# Nanobody designs against a Pseudomonas fimbrial-type adhesion domain

The target is a fimbrial-type adhesion domain-containing protein from Pseudomonas.

Target sequence: MIRKLMASAAVVALSTASLTAFAANAGPDTGEIRFNGKIVEKTCTVAVNGVVSPAIANVTLPEANASLLQLPGNTTGDTPFTISVKDCLTNSGQAQVVFYSSNSDGNYLRNIAATDPADNALLELTDNNGNPLDLIGGTSTGLTLTAGQGSAVYKVRYYAKAAVTPGAVESTATYVISYP

Starting nanobody, numbered sequentially along the chain: EVQLVESGGGVVQPGGSLRLSCAASGFTFYQYAMSWVRQAPGKGPEWVSSIDGFDDMTLYADSVKGRFTISRDNSKNTLYLQMNSLRPEDTALYYCARDLGNFGPDVTLDHIDHSSQGTLVTVSS

A model of the two together, with the target as the first chain:
């Protein structure tokens, strides 16, 4: 039963015999090429803070004082969230977590709050050490798989494009996990 | 349509036990974290406990740790709260809620998108 398909699911075709004409021995300038492969559905159970994909997880940042966000590049409100996987077909290795957003402003997340939006406020995604993630290049830190499971911590924070005004902040990102 | 229907409330004496149930429908239950919230007379809502959809990780408010146990049965789409060693201060309207994210007292109420109407638990002699 196919419930959901990951866009990057690895598929390997299974074939056994390729060329019966090989047994005919057509001469010294001919040969048989055997193509073997397997198509599988590669999925894990994936969650953000315990909310299992494709259900949408919410991460709420603490309220922040605009006085901390008056200069370009100011950040505050670093808020961790965890991506977890289990029941992976791949038992060990390094998966890659990639973030995308249709609401990006460069490597930042644009404020899409519908009511009373804060001006000049963006959100920034980082790894657990606070290093900004590359939303344009789509590469993030690895997620180590052990016994078909693993987790990685990321953070989101407020980021000032310019002096931030008080208001609501909301944005979205999509995560994709690429398995080895 | 998301529906959450709770049951199991009532009157008990101090030190007694009750088990609350919450039947869920209209959504894929196992994908979501679930929470219990209570509201005592004259007070605001208070988060009690949560259980996630990923590996049934549980969290409890300090006021109920060791006395209350949250659990879920994904095959029956049902959330449970076993309440033991009940105290008069546990008297409240208890409701279950679907939770979209971060657990804990600072953030759980902000991530609730649907809740039940509640069942009254009264602890009195």
């Amino acid at each position: 039963m196919i419930r959901k398909l990951m866009a990057s699911a690895a598929v390997v075709a299974l074939s056994t015999a390729s060329l019966t004409a090989f047994a005919a021995n057509a001469g010294p300038d001919t040969g048989e090429i055997r193509f073997n492969g397997k198509i599988v559905e590669k999925t894990c159970t994936v969650a953000v803070n315990g909310v299992v994909s494709p259900a949408i997880a919410n991460v709420t940042l603490p309220e922040a004082n605009a006085s901390l966000l008056q200069l370009p590049g100011n950040t505050t409100g670093d808020t961790p969230f965890t991506i977890s996987v289990k029941d992976c077909l791949t038992n060990s290795g390094q998966a890659q977590v990639v973030f995308y957003s249709s609401n990006s402003d460069g490597n930042y997340l644009r404020n899409i709050a519908a009511t009373d939006p804060a001006d000049n406020a963006l959100l920034e995604l980082t790894d657990n050490n606070g290093n900004p993630l590359d939303l344009i290049g789509g590469t993030s830190t690895g997620l180590t798989l052990t016994a078909g499971q693993g987790s990685a911590v990321y953070k989101v924070r407020y980021y000032a494009k310019a002096a931030v005004t008080p208001g609501a902040v909301e944005s979205t990102a999509t995560y994709v996990i690429s398995y080895p | 349509e998301v529906q959450l229907v709770e049951s199991g409330g009532g009157v008990v004496q101090p030190g007694g036990s009750l088990r609350l149930s919450c039947a869920a429908s209209g959504f894929t239950f196992y994908q979501y974290a679930m929470s219990w919230v209570r509201q005592a007379p004259g007070k605001g809502p208070e988060w009690v406990s949560s259980i996630d959809g990923f590996d049934d990780m549980t969290l409890y408010a300090d006021s109920v740790k060791g006395r209350f146990t949250i659990s879920r049965d994904n095959s029956k789409n049902t959330l449970y709260l076993q309440m033991n060693s009940l105290r008069p201060e546990d008297t409240a309207l208890y409701y279950c809620a679907r939770d979209l994210g971060n657990f804990g007292p600072d953030v759980t109420l902000d991530h609730i998108d649907h809740s039940s109407q509640g069942t009254l638990v009264t602890v009195s002699s």

Every structure and binding outcome described here is computed rather than measured.

## Design 1: asparagine in place of Gln31, glutamate in place of Asp55

The starting nanobody, the first template, receives asparagine in place of Gln31 and glutamate in place of Asp55, and the predicted effect is negative. In the template, Gln31 shares a backbone hydrogen bond with target Val52 and rests against Val52 and Ala55, while the binder's Asp55 only grazes target Lys86. The variant cannot be placed reliably, and the design does not separate the two replacements.

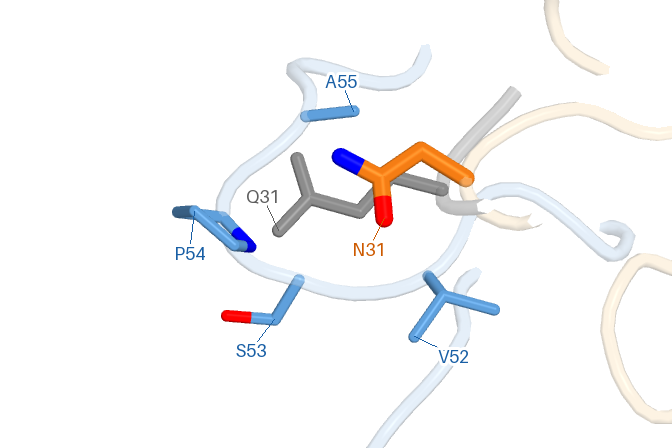
Asparagine (orange) in place of Gln31 (gray), with target residues Val52, Ser53, Pro54 and Ala55 in blue. Here and below, any dashes link polar atoms that lie close in one sampled model; some don't hold up in repeat predictions, and the text doesn't count them.

## Design 2: tyrosine in place of Phe54

Tyrosine in place of the binder's Phe54 has a negative predicted effect. The phenylalanine lies against target Thr45, Ala47, Ser84, Val85 and Lys86, all in strands, and Gly50 in a loop; its backbone hydrogen-bonds to Gly50 and Lys86. An added hydroxyl may be hard to accommodate here, although the variant's pose is too uncertain to show this.

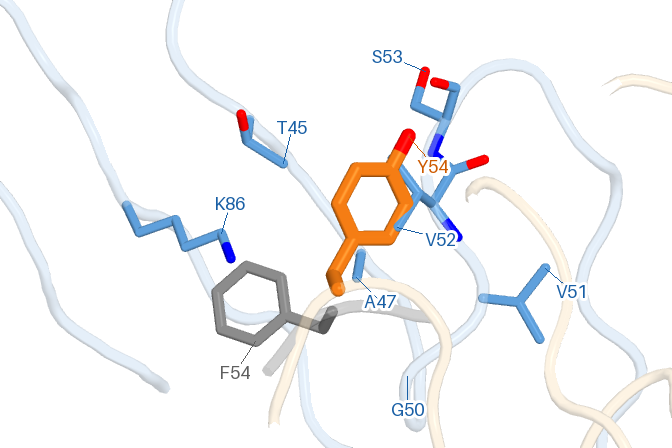
Tyrosine in place of Phe54, overlaid on the template's pose near target Thr45, Ala47, Gly50 and Lys86.

## Design 3: tryptophan in place of Phe54

With tryptophan in place of Phe54, the predicted effect is negative. No dependable binding arrangement emerges. The side chain remains aromatic, so its larger double ring may simply be a poor fit for the strand surface that phenylalanine covers.

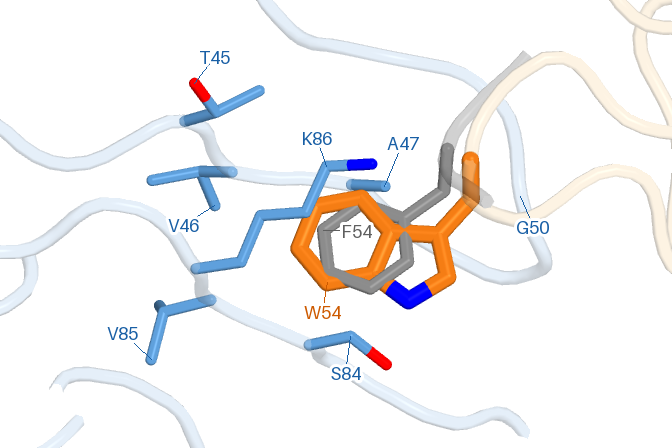
Tryptophan in place of Phe54, with target Thr45, Ala47, Ser84 and Lys86.

## Design 4: methionine in place of Phe54, glutamate in place of Gly101

Methionine in place of Phe54 and glutamate in place of Gly101 together give a negative predicted effect. The template's Gly101 lightly brushes target Asn49, Val51 and Asn58; the variant's contacts are unresolved. Either exchanging a flat ring for a flexible chain or adding a charged side chain near the target could be responsible.

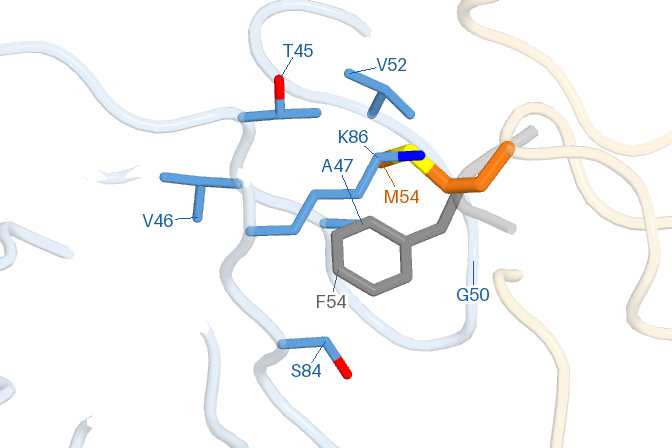
Methionine in place of Phe54, superimposed on the template's pose beside target Thr45, Ala47, Ser84 and Lys86.

## Design 5: alanine in place of Asp52

The predicted effect of alanine in place of the binder's Asp52 is negative. The aspartate sits against target Gly50, and without it the nanobody has no well-defined pose. So modest a contact does not fully explain the result; the carboxylate might also help to shape its own loop.

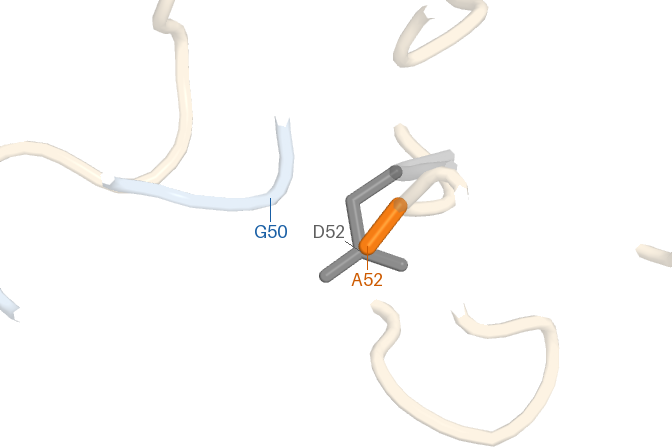
Alanine in place of Asp52, next to target Gly50.

## Design 6: leucine in place of Phe54

For leucine in place of Phe54, the predicted effect is negative. The ring's broad contact with the target strands gives way to an uncertain placement. Since leucine is also hydrophobic, the series suggests that the size and flat shape of phenylalanine matter along with its nonpolar character.

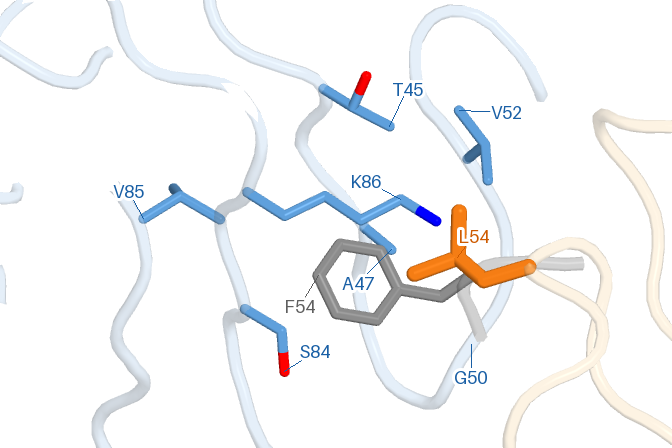
Leucine in place of Phe54, laid onto the template's pose among target Thr45, Ala47, Val85 and Lys86.

## Design 7: leucine in place of Asn102, threonine in place of His111

This design combines leucine in place of Asn102 with threonine in place of His111, to negative predicted effect. The template's Asn102 hydrogen-bonds to target Asn49, and its His111 contacts target Asn58 and Thr60, bonding to the latter's side chain and backbone. Leucine has no polar side-chain group and threonine has less reach, but no trustworthy pose shows which matters.

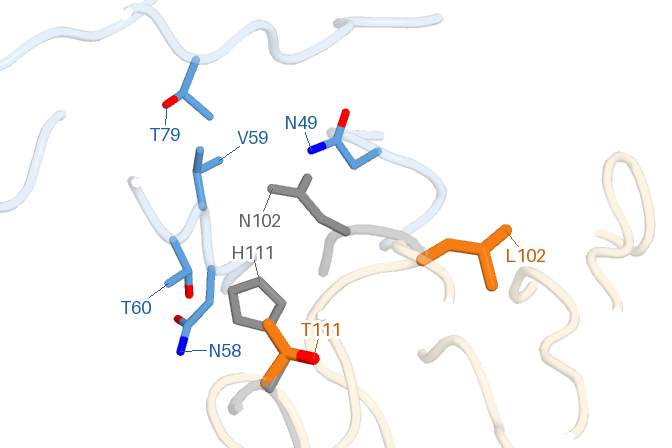
Leucine in place of Asn102 and threonine in place of His111, overlaid on the template's pose with target Asn49, Asn58 and Thr60.

## Design 8: tyrosine in place of Gln31

Tyrosine in place of Gln31 has a strongly positive predicted effect, and this design becomes the template. The backbone hydrogen bond and packing with target Val52 persist, while contact shifts from target Ala55 to Pro54. Aromatic rings often pack favorably against proline, which plausibly explains the gain. It comes even though the binder's His111 loses its contact with target Asn58 and its bond to the Thr60 backbone.

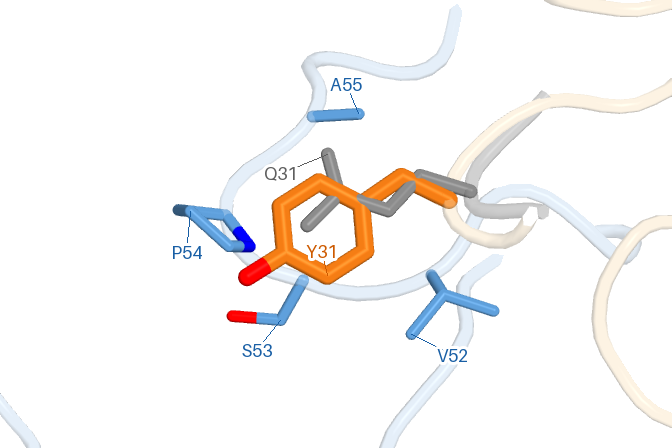
Tyrosine in place of Gln31, alongside target residues Val52 to Ala55.

## Design 9: glutamine in place of Leu100, glutamate in place of Asp106

With glutamine in place of Leu100 and glutamate in place of Asp106, the predicted effect is negative. Glutamine retains leucine's backbone bond and packing with target Asn58 and adds a hydrogen bond to it. Glutamate, like aspartate, only skims target Thr60. These contacts do not account for the decline.

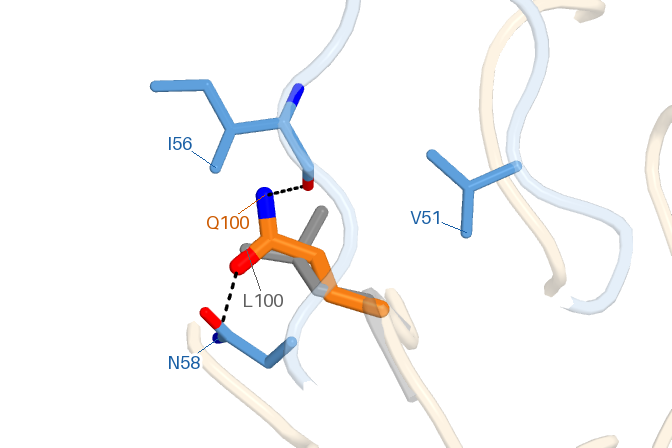
Glutamine in place of Leu100, with target Val51, Ile56 and Asn58.

## Design 10: leucine in place of Asp52, tryptophan in place of Asp55

A large negative predicted effect follows from leucine in place of Asp52 and tryptophan in place of Asp55. In this template, Asp52 meets target Gly50 and Asp55 forms a salt bridge with target Lys86. The variant has no reliable pose. Losing the charge pair or crowding the loop around the binder's Phe54 could each contribute.

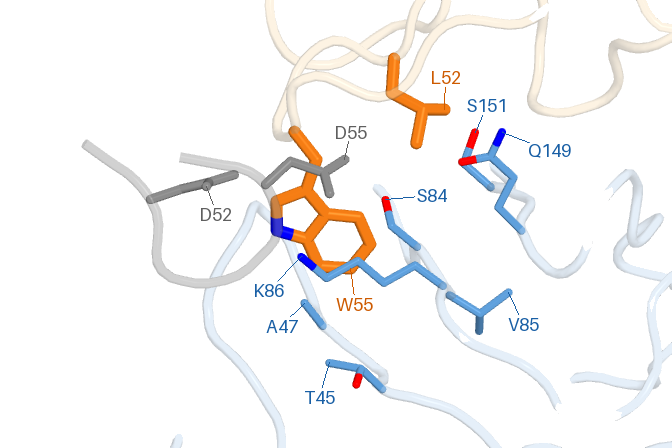
Leucine in place of Asp52 and tryptophan in place of Asp55, with target Thr45, Ala47, Ser84 and Lys86.

## Design 11: leucine in place of Tyr31

Leucine in place of Tyr31 is strongly negative in its predicted effect. Tyrosine lies against target Val52 and Pro54, whereas the leucine variant cannot be positioned with confidence. A branched aliphatic group appears to be a poor substitute for the ring on this target loop.

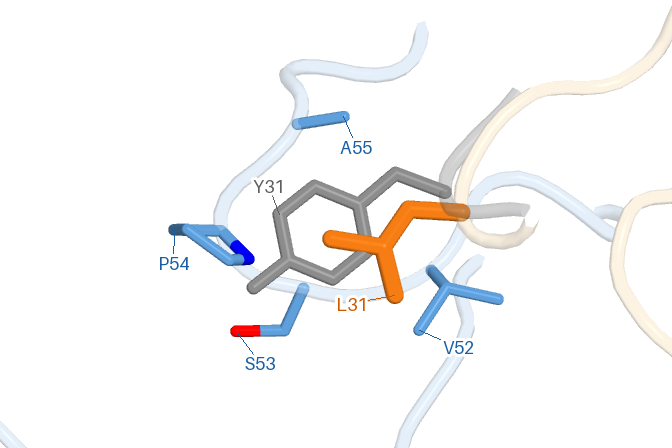
Leucine in place of Tyr31, superimposed on the template's pose beside target Val52 to Ala55.

## Design 12: asparagine in place of Leu100, tyrosine in place of Asp106

Asparagine in place of Leu100 and tyrosine in place of Asp106 yield a positive predicted effect, and both enter the template. Asparagine preserves the backbone bond and packing with target Asn58. Tyrosine reaches target Pro62, where aspartate had only marginal contact with Thr60. The binder's Phe54 also gains contact with target Val52, and its His111 regains target Asn58. Another ring against proline is an attractive explanation, but neither replacement is tested alone.

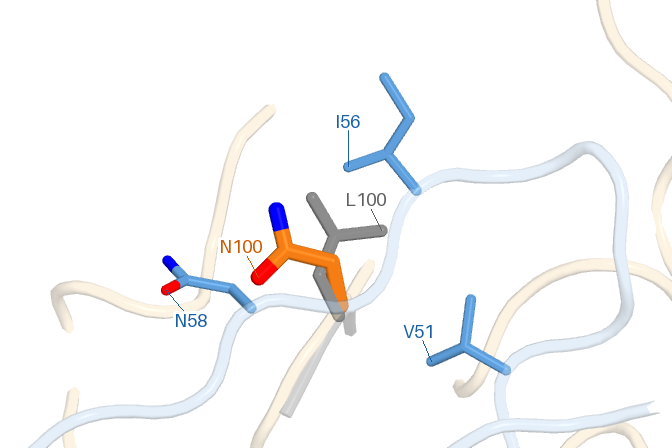
Asparagine in place of Leu100, near target Val51, Ile56 and Asn58.

## Design 13: serine in place of Asn100, asparagine in place of His111

When serine stands in place of Asn100 and asparagine in place of His111, the predicted effect is negative. Serine adds a hydrogen bond to target Asn58. Asparagine still bonds to target Thr60 but lacks histidine's packing against Asn58 and Thr60. Elsewhere, binder Thr108 meets target Thr60 and binder Phe54 leaves target Val52. The lost packing may outweigh the new contacts.

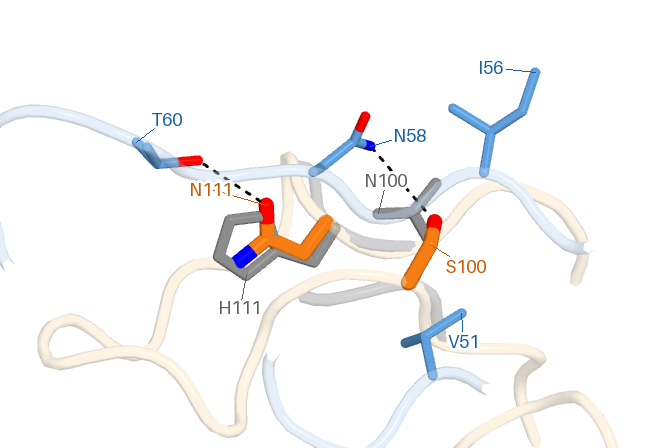
Serine in place of Asn100 and asparagine in place of His111, with target Val51, Ile56, Asn58 and Thr60.

## Design 14: tryptophan in place of Phe54, leucine in place of His111

Pairing tryptophan in place of Phe54 with leucine in place of His111 makes the predicted effect strongly negative. The replacements alter both the ring on the target strands and the side chain bonded to target Thr60, and no credible pose remains. Tryptophan is already unfavorable alone in design 3; leucine's share is unknown.

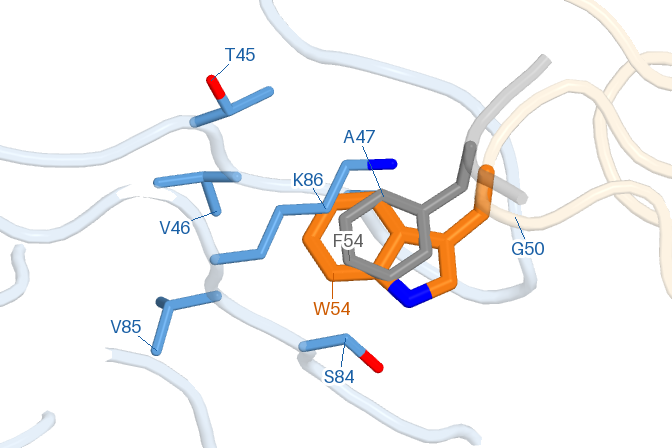
Tryptophan in place of Phe54, beside target Thr45, Ala47, Gly50 and Lys86.

## Design 15: serine in place of Phe54

The predicted effect of serine in place of Phe54 is large and negative. The template's ring spans the target strands and touches target Gly50 and Val52. A small polar side chain presumably cannot cover this surface, and the variant's position is left undetermined.

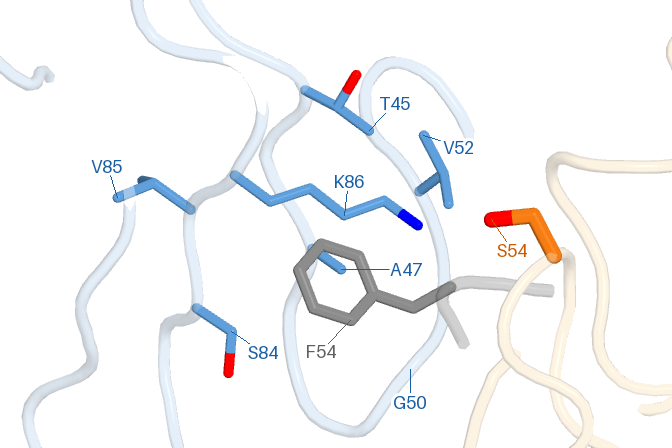
Serine in place of Phe54, overlaid on the template's pose with target Ala47, Gly50, Val52 and Lys86.

## Design 16: methionine in place of Gly53, tyrosine in place of Gly101

Methionine in place of Gly53, together with tyrosine in place of Gly101, produces a strongly negative predicted effect. The binder's Gly53 shares a backbone hydrogen bond with target Gly50, and its Gly101 just reaches target Val51 and Asn58. Bulky side chains could obstruct this approach or alter loop conformation, though the modelled complex is too uncertain to tell.

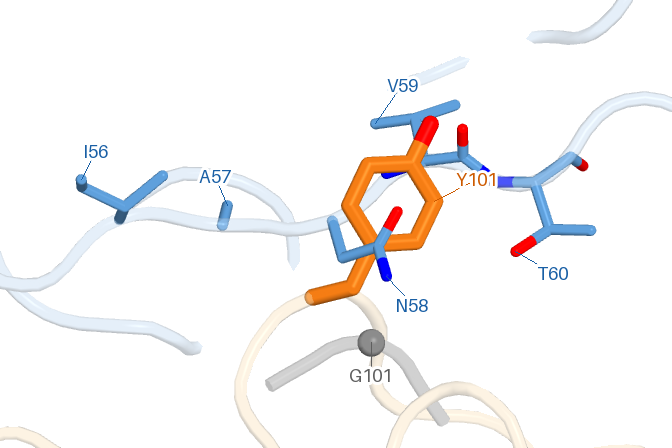
Tyrosine in place of Gly101, laid onto the template's pose along target Ile56 to Thr60.

## Design 17: serine in place of Tyr30, threonine in place of Asn100

With serine in place of Tyr30 and threonine in place of Asn100, the predicted effect is positive, and both are carried forward. Position 30 remains at the fringe of target Val52. Threonine keeps the backbone bond and packing with target Asn58 and adds a hydrogen bond, while binder Phe54 and His111 lose contact with target Val52 and Asn58, respectively. The new bond may help, but one also appears in the unfavorable designs 9 and 13, and neither replacement is isolated.

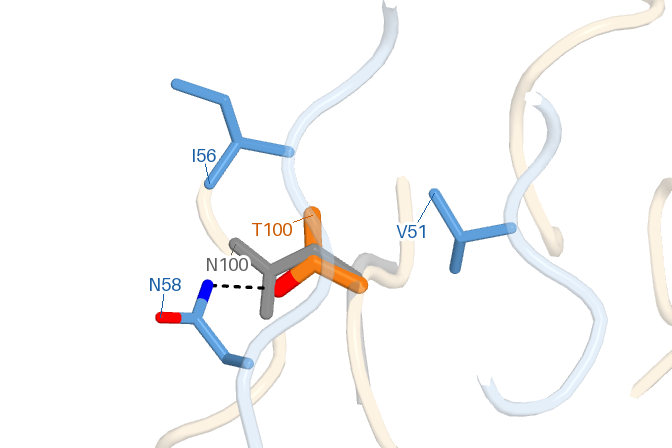
Threonine in place of Asn100, with target Val51, Ile56 and Asn58.

## Design 18: glutamate in place of Asp55

Glutamate in place of Asp55 has a strongly negative predicted effect. Aspartate lightly touches target Lys86, whereas glutamate makes no consistent target contact. The binder's Asp56 now forms a salt bridge with that lysine, and its Phe54 gains target Val52 but loses packing against Gly50 and Val85. Despite the conserved charge, the longer side chain seems to disturb how the neighboring ring sits.

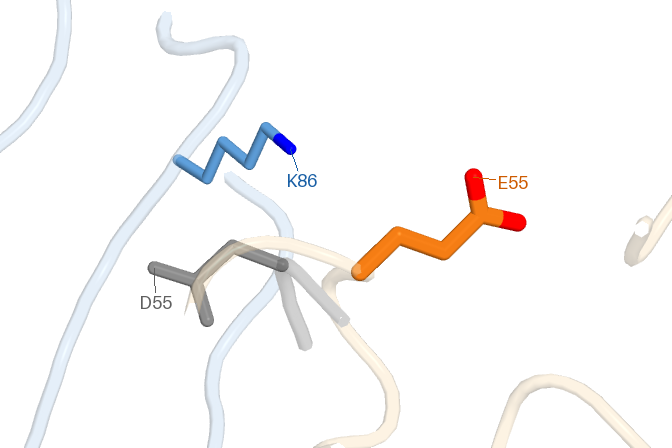
Glutamate in place of Asp55, with target Lys86.

## The best design and what the target favors

Design 17 is the best overall, with a strongly positive predicted effect relative to the start and a confidently modelled interface. It carries Ser30, Tyr31, Thr100 and Tyr106.

Its sequence: EVQLVESGGGVVQPGGSLRLSCAASGFTFSYYAMSWVRQAPGKGPEWVSSIDGFDDMTLYADSVKGRFTISRDNSKNTLYLQMNSLRPEDTALYYCARDTGNFGPYVTLDHIDHSSQGTLVTVSS

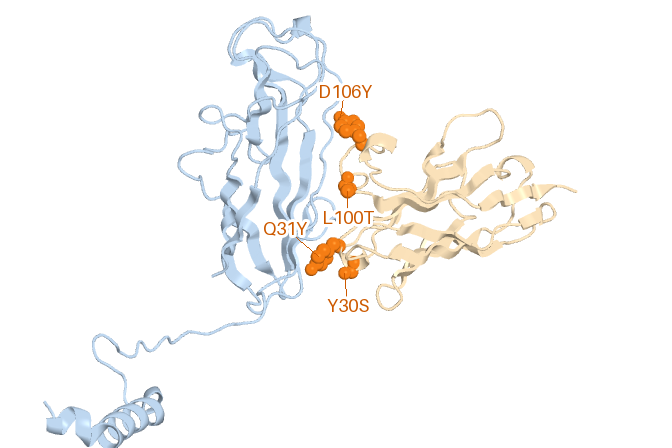
The whole final complex, with the target pale blue, the binder pale orange and side chains that differ from the start as orange spheres.

The predictions favor aromatic side chains at separate patches of this target. Binder Phe54 covers the strand surface around target Ala47 and Val85, and is preferred to tyrosine, tryptophan, leucine and serine in single replacements. Binder Tyr31, against target Val52 and Pro54, gives the clearest individual gain. Binder Tyr106 lies against target Pro62 and Thr79, although its support comes from a paired replacement. The binder adds packing through Tyr32 on target Ala55, Phe103 on target Asn49, and Pro105 on target Thr79 and Pro80.

Backbone hydrogen bonds link binder position 31 to target Val52, positions 53 and 54 to target Gly50, and position 100 to target Asn58. The favored combination has a compact, polar threonine at 100 and a histidine at 111 that both packs against and bonds to target Thr60.

The predictions also favor keeping the binder's short acidic Asp52 and Asp55 and, on evidence from paired replacements only, its Gly53 and Gly101. They argue against exchanging the rings at 31 and 54 for aliphatic groups, enlarging the residues around Phe54, or taking an extra hydrogen bond as sufficient evidence of a better design.